# Shaping an antibody against a bacteriocin immunity protein

The target was a bacteriocin immunity protein from Companilactobacillus, the kind of protein that protects a bacterium from its own antimicrobial peptides. The site was a helical surface running from N-terminal polar residues to a patch of aromatic ones.

Target sequence: MKKEAKLDLINNLLNELNSTLDNKDAKNFVFIAYSVINKPEKISMRVKEIPDALDELDRNFIALSQNDYHFSDESMKVYRQLRKLALSKFGHGWGGLIAAKLW

The binder was an antibody Fv with a heavy chain (HC) and a light chain (LC).

Starting design: VH: EVQLVESGGGLVQPGGSLRLSCAASEFTFSSYLMSWVRQAPGKGLEWVSVITTSGSTKYADSVKGRFTISRDNSKNTLYLQMNSLRAEDTGVYYCAREFFGRLDYWGQGTLVTVSS VL: DIQMTQSPSSLSASVGDRVTITCQASQDVIRFLNWYQQKPGKAPKLLIFDATSLQTGVPSRFSASGSGTDFTFTISSLQPEDIATYYCHQGYSTPSTFGQGTRLEIK

Residues are numbered sequentially along each chain, not by an antibody scheme. The site comprised target N11, N12, L14, N15, E16, N18, S19, K24, K27, N28, V30, F31, Y34 and E74. All structures and binding effects here came from computer prediction, not laboratory tests. Each trial made one mutation in the template, the best design up to that point.

## Trial 1: HC F100V

HC F100, in CDR-H3, packed against target L14, N15, N18, V30, F31 and Y34, and its backbone hydrogen-bonded to N15. The predicted binding call for F100V was a large loss. The variant could not be placed on the target with confidence. Valine is probably too short to span that broad, partly hydrophobic patch.

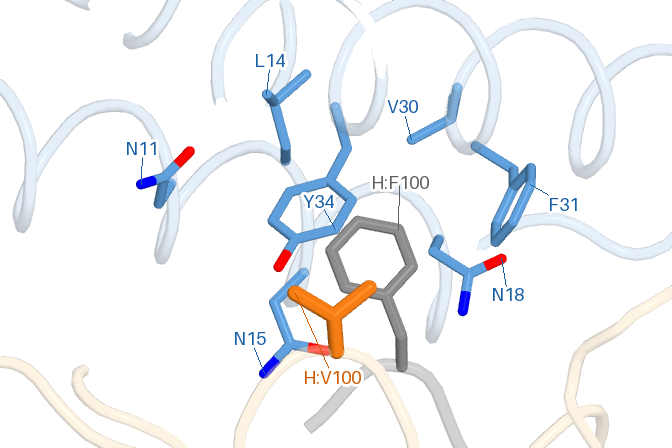
HC F100V near target L14, N15, N18, V30, F31 and Y34, with the old side chain gray, the new one orange and the target blue. Throughout, dashed lines are the polar contacts of just the one model drawn; the discussion ignores those that don't recur across predictions.

## Trial 2: HC F99Y

Next door, HC F99 rested against target N11, N15 and Y34. With F99Y, the binder's modelled hold loosened. Tyrosine kept N15 and Y34 but lost N11, while HC F100 lost target V30 and F31. The extra hydroxyl may have nudged the loop out of a close fit.

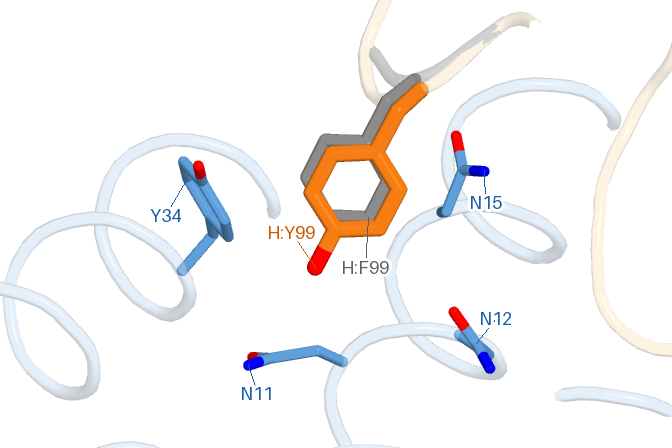
HC F99Y beside target N11, N12, N15 and Y34.

## Trial 3: HC T53G

HC T53, in CDR-H2, packed against target E16 and hydrogen-bonded to it. The predicted binding verdict for T53G was steady. Glycine only grazed target N12, and HC F99 lost target N11, but HC T52 now leaned on E16, perhaps compensating. The template stayed as it was.

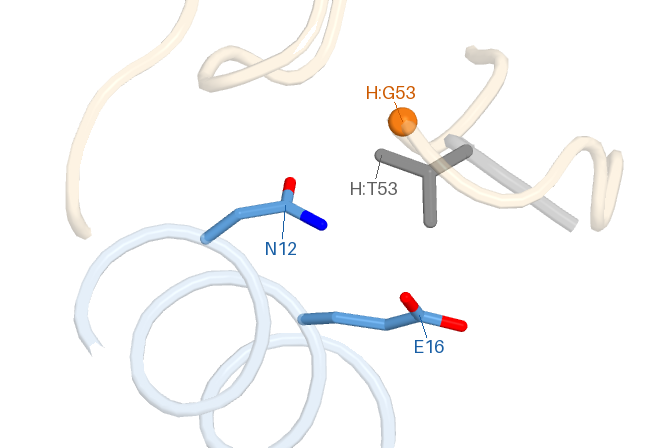
HC T53G with target N12 and E16.

## Trial 4: HC E98H

HC E98, in CDR-H3, met the target only through a backbone hydrogen bond to N15. The computed call for E98H was a loss. Histidine kept that bond, so the contacts did not explain the result. The glutamate might support the loop's shape or supply a useful charge.

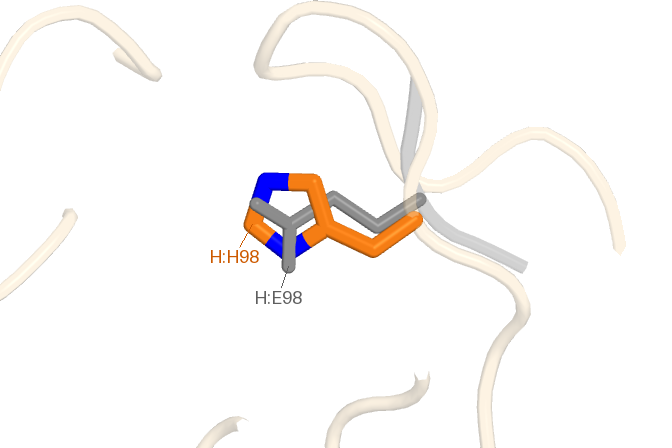
HC E98H, with no target residue near enough to draw.

## Trial 5: HC L33I

HC L33, in CDR-H1, lay against target E16. With L33I, the predicted hold tightened, and this became the template. Isoleucine packed against target N15 instead. Branching closer to the backbone may have suited it to this asparagine, which CDR-H3 already gripped.

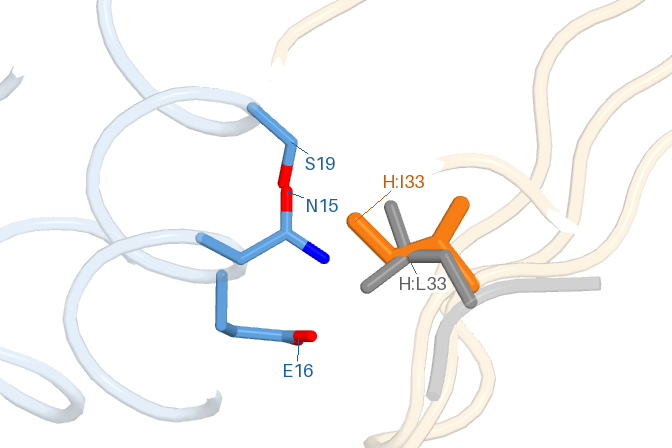
HC L33I with target N15, E16 and S19.

## Trial 6: HC F99L

HC F99 offered a flat ring to target N11, N15 and Y34. For F99L, the modelled verdict was much worse binding. Leucine reached only N15 and Y34. HC S54 gained a hydrogen bond to target E16, but HC T53 stopped packing there and HC Y32 lost target N12. Together with the tyrosine result, this suggested a need for phenylalanine's particular shape.

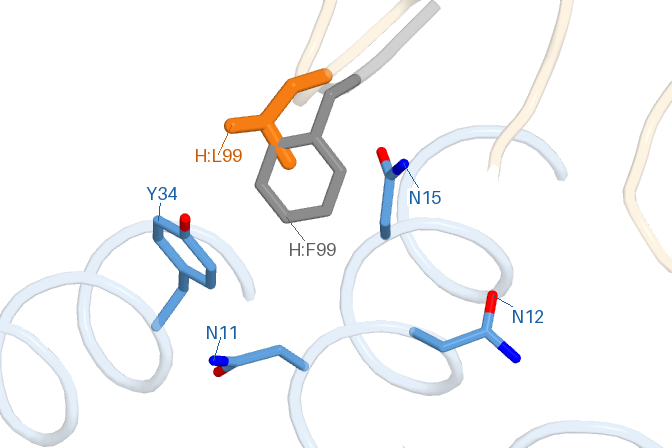
HC F99L beside target N11, N12, N15 and Y34.

## Trial 7: HC F100A

F100A cut the HC ring spanning target L14, N15, N18, V30, F31 and Y34 back to a methyl group. The predicted call was a large loss. No reliable binding arrangement emerged, presumably because alanine left the patch uncovered.

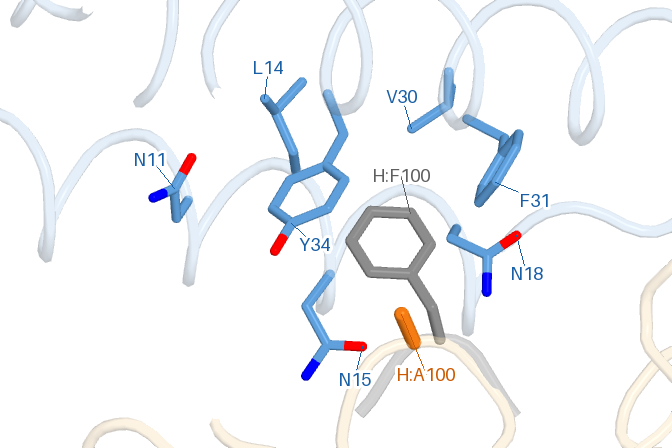
HC F100A overlaid on the earlier design's pose, near target L14, N15, V30, F31 and Y34.

## Trial 8: HC F100P

Besides covering that patch, HC F100 bonded to target N15 through its backbone. With F100P, the computed hold loosened sharply. Again the complex had no dependable model. Proline constrains the backbone and lacks an amide hydrogen, though its short reach alone could account for the result, as with valine and alanine.

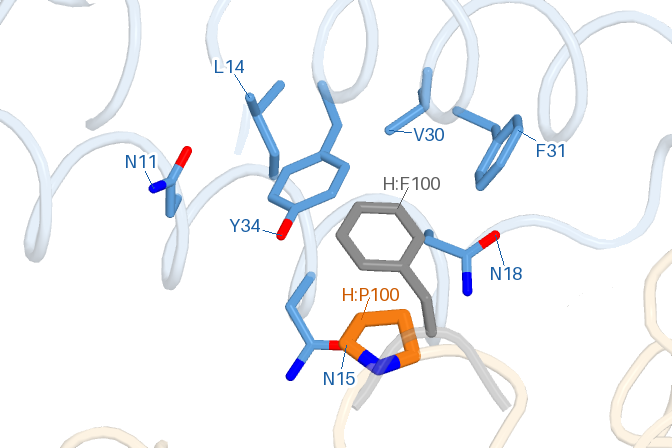
HC F100P overlaid on the earlier design's pose, near target L14, N15, V30, F31 and Y34.

## Trial 9: HC and LC template with LC T94Y

LC T94, in CDR-L3, had no consistent contact with the target. The predicted verdict for T94Y was improved binding, and the mutation joined HC L33I in the template. Tyrosine just brushed target S19. Its length may have extended the interface, although so light a touch hardly explained the gain.

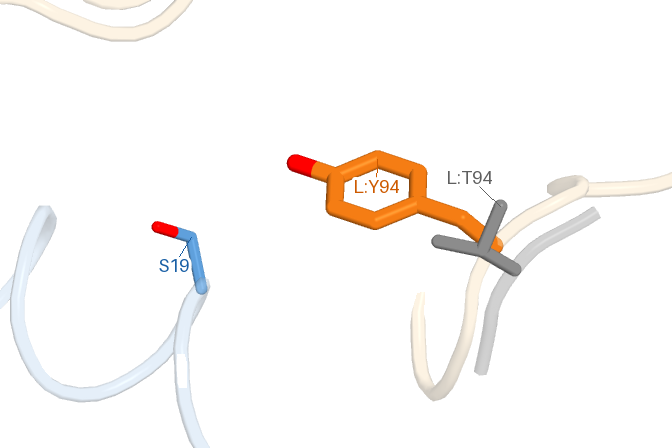
LC T94Y with target S19.

## Trial 10: HC F100L

F100L put a sizeable aliphatic side chain in place of the HC ring on target L14, N15, N18, V30, F31 and Y34. The modelled call was a loss, though milder than for valine, alanine or proline. Leucine kept the backbone bond and packed against N15, N18 and Y34, but missed L14, V30 and F31. Its bulk apparently preserved the pose without reaching the most hydrophobic residues.

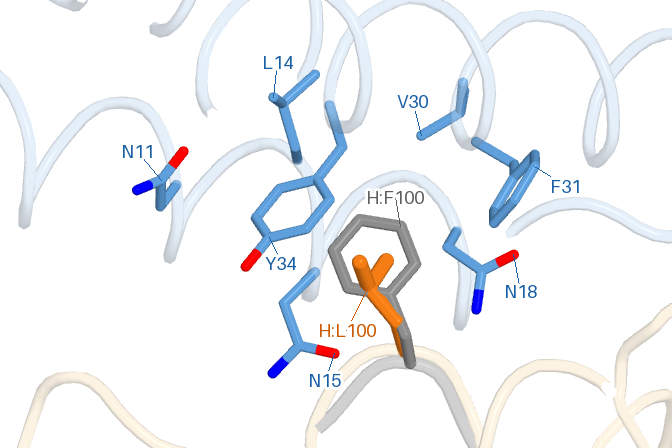
HC F100L near target L14, N15, N18, V30, F31 and Y34.

## Trial 11: LC Y92L

LC Y92, in CDR-L3, packed against target K24 and K27, hydrogen-bonded to the K24 backbone and used its own backbone to bond to K27. With Y92L, the predicted hold tightened, and the mutation was carried forward.

Leucine gave up the K24 bond but kept the rest. LC Y94 gained a hydrogen bond to target S19, LC I30 reached target N28, and LC F32 traded target N18 for F31. A smaller nonpolar group probably suited the lysines' hydrocarbon stems while letting its neighbors settle.

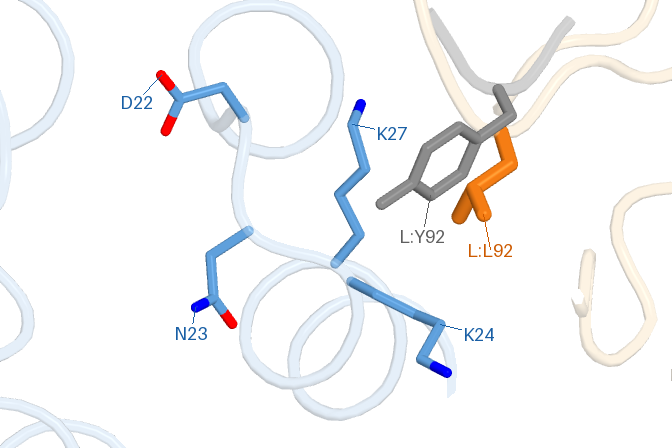
LC Y92L with target D22, N23, K24 and K27.

## Trial 12: HC F99Y

F99Y returned on the updated template, where HC F99 still touched target N11, N15 and Y34. The computed verdict was worsened binding. Tyrosine again missed N11, while HC F100 lost target V30 and HC Y32 lost target N12. The repeat suggested a local misfit that the adopted mutations had not relieved.

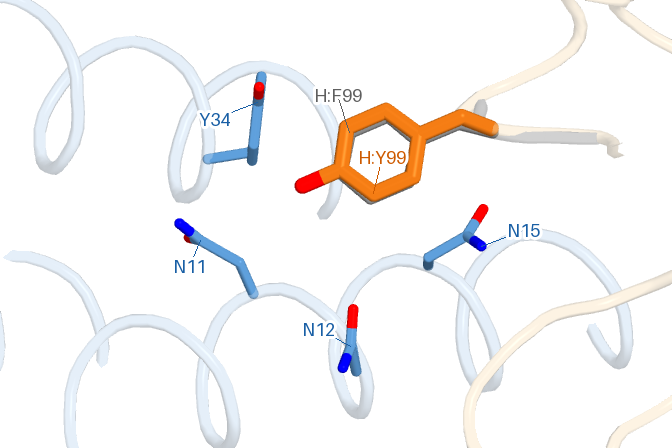
HC F99Y beside target N11, N12, N15 and Y34.

## Trial 13: LC L92D

LC L92 lay against target K24 and K27, with a backbone bond to K27. The predicted call for L92D was a loss. Aspartate kept that bond and formed a salt bridge with K24, but no longer packed against K27. LC D28 exchanged its own K24 salt bridge for a backbone hydrogen bond, and LC Y94 lost its bond to target S19. The new charge seemed merely to displace an existing pairing, at the cost of nonpolar packing.

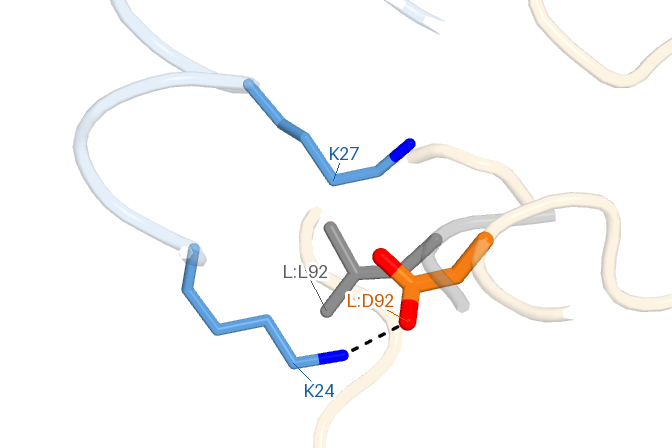
LC L92D with target K24 and K27.

## Trial 14: HC Y32G

HC Y32, in CDR-H1, rested on target N12. With Y32G, the modelled hold was essentially unchanged. Glycine made no lasting contact, and HC F99 lost target N11, so those contacts probably contributed little. The template kept tyrosine.

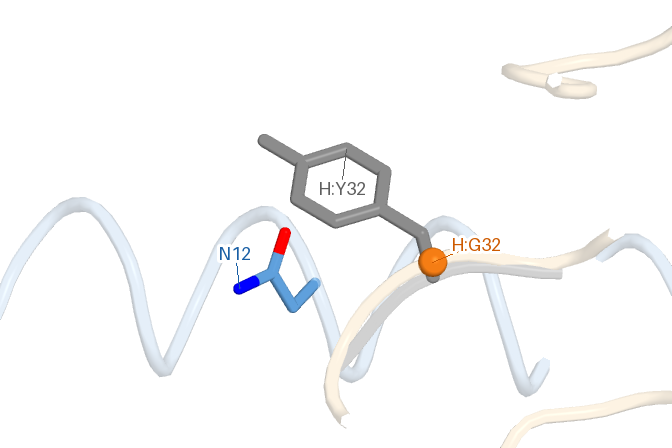
HC Y32G with target N12.

## Trial 15: LC I30L

LC I30, in CDR-L1, packed against target K24 and N28. The predicted verdict for I30L was steady. Leucine touched the same pair, suggesting room for either shape, and isoleucine stayed.

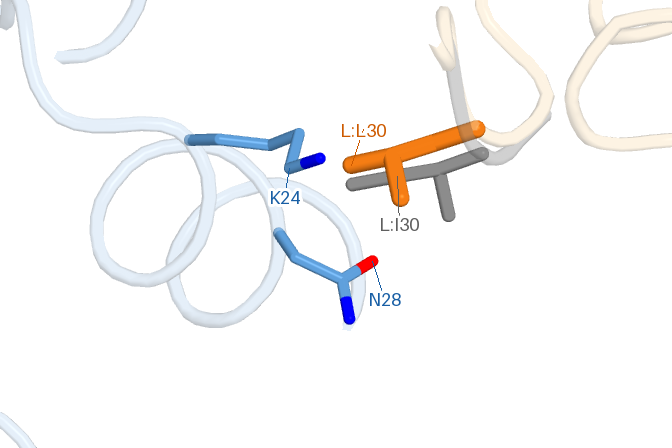
LC I30L with target K24 and N28.

## Trial 16: HC S56T

HC S56, in CDR-H2, hydrogen-bonded to target E74. The computed call for S56T was no real change. Threonine kept the bond and added packing against E74, evidently of little value. Serine remained.

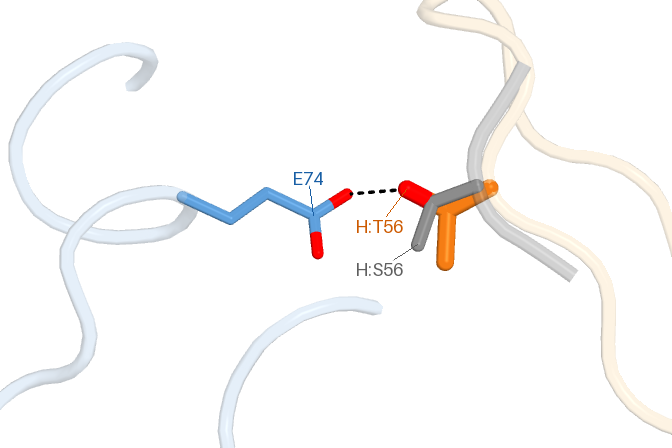
HC S56T with target E74.

## What this target wants

The best design came from trial 11 and carried HC L33I, LC T94Y and LC Y92L. It was predicted to bind far better than the start, with a confidently modelled interface.

Final design: VH: EVQLVESGGGLVQPGGSLRLSCAASEFTFSSYIMSWVRQAPGKGLEWVSVITTSGSTKYADSVKGRFTISRDNSKNTLYLQMNSLRAEDTGVYYCAREFFGRLDYWGQGTLVTVSS VL: DIQMTQSPSSLSASVGDRVTITCQASQDVIRFLNWYQQKPGKAPKLLIFDATSLQTGVPSRFSASGSGTDFTFTISSLQPEDIATYYCHQGLSYPSTFGQGTRLEIK

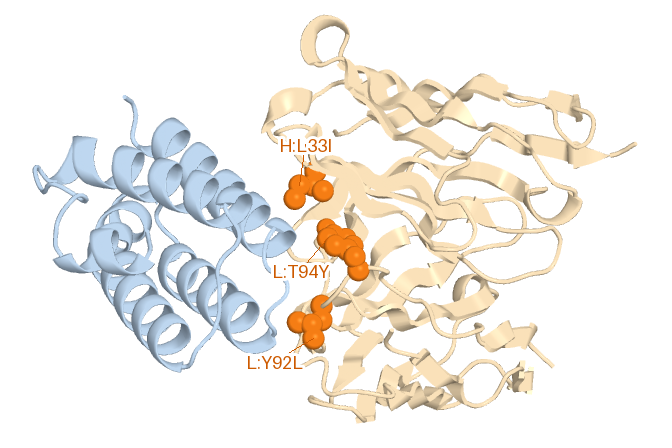
The final complex, with the target pale blue, the binder pale orange and the mutated side chains as orange spheres.

The predictions favored a core of two phenylalanines: HC F100 across target L14, V30, F31 and Y34, and HC F99 against target N11, N15 and Y34. Target N15 also received backbone bonds from HC E98 and F100, and packing from HC I33, which was preferred to leucine.

On the light chain, they favored leucine at 92 against the target's two lysines, leaving LC D28 to pair with K24, and tyrosine at 94 reaching target S19. HC 32, 53 and 56 and LC 30 each tolerated the one replacement tried.

The changes predicted to weaken binding, and so to be avoided, were smaller side chains at HC 100, tyrosine or leucine at HC 99, histidine at HC 98 and aspartate at LC 92.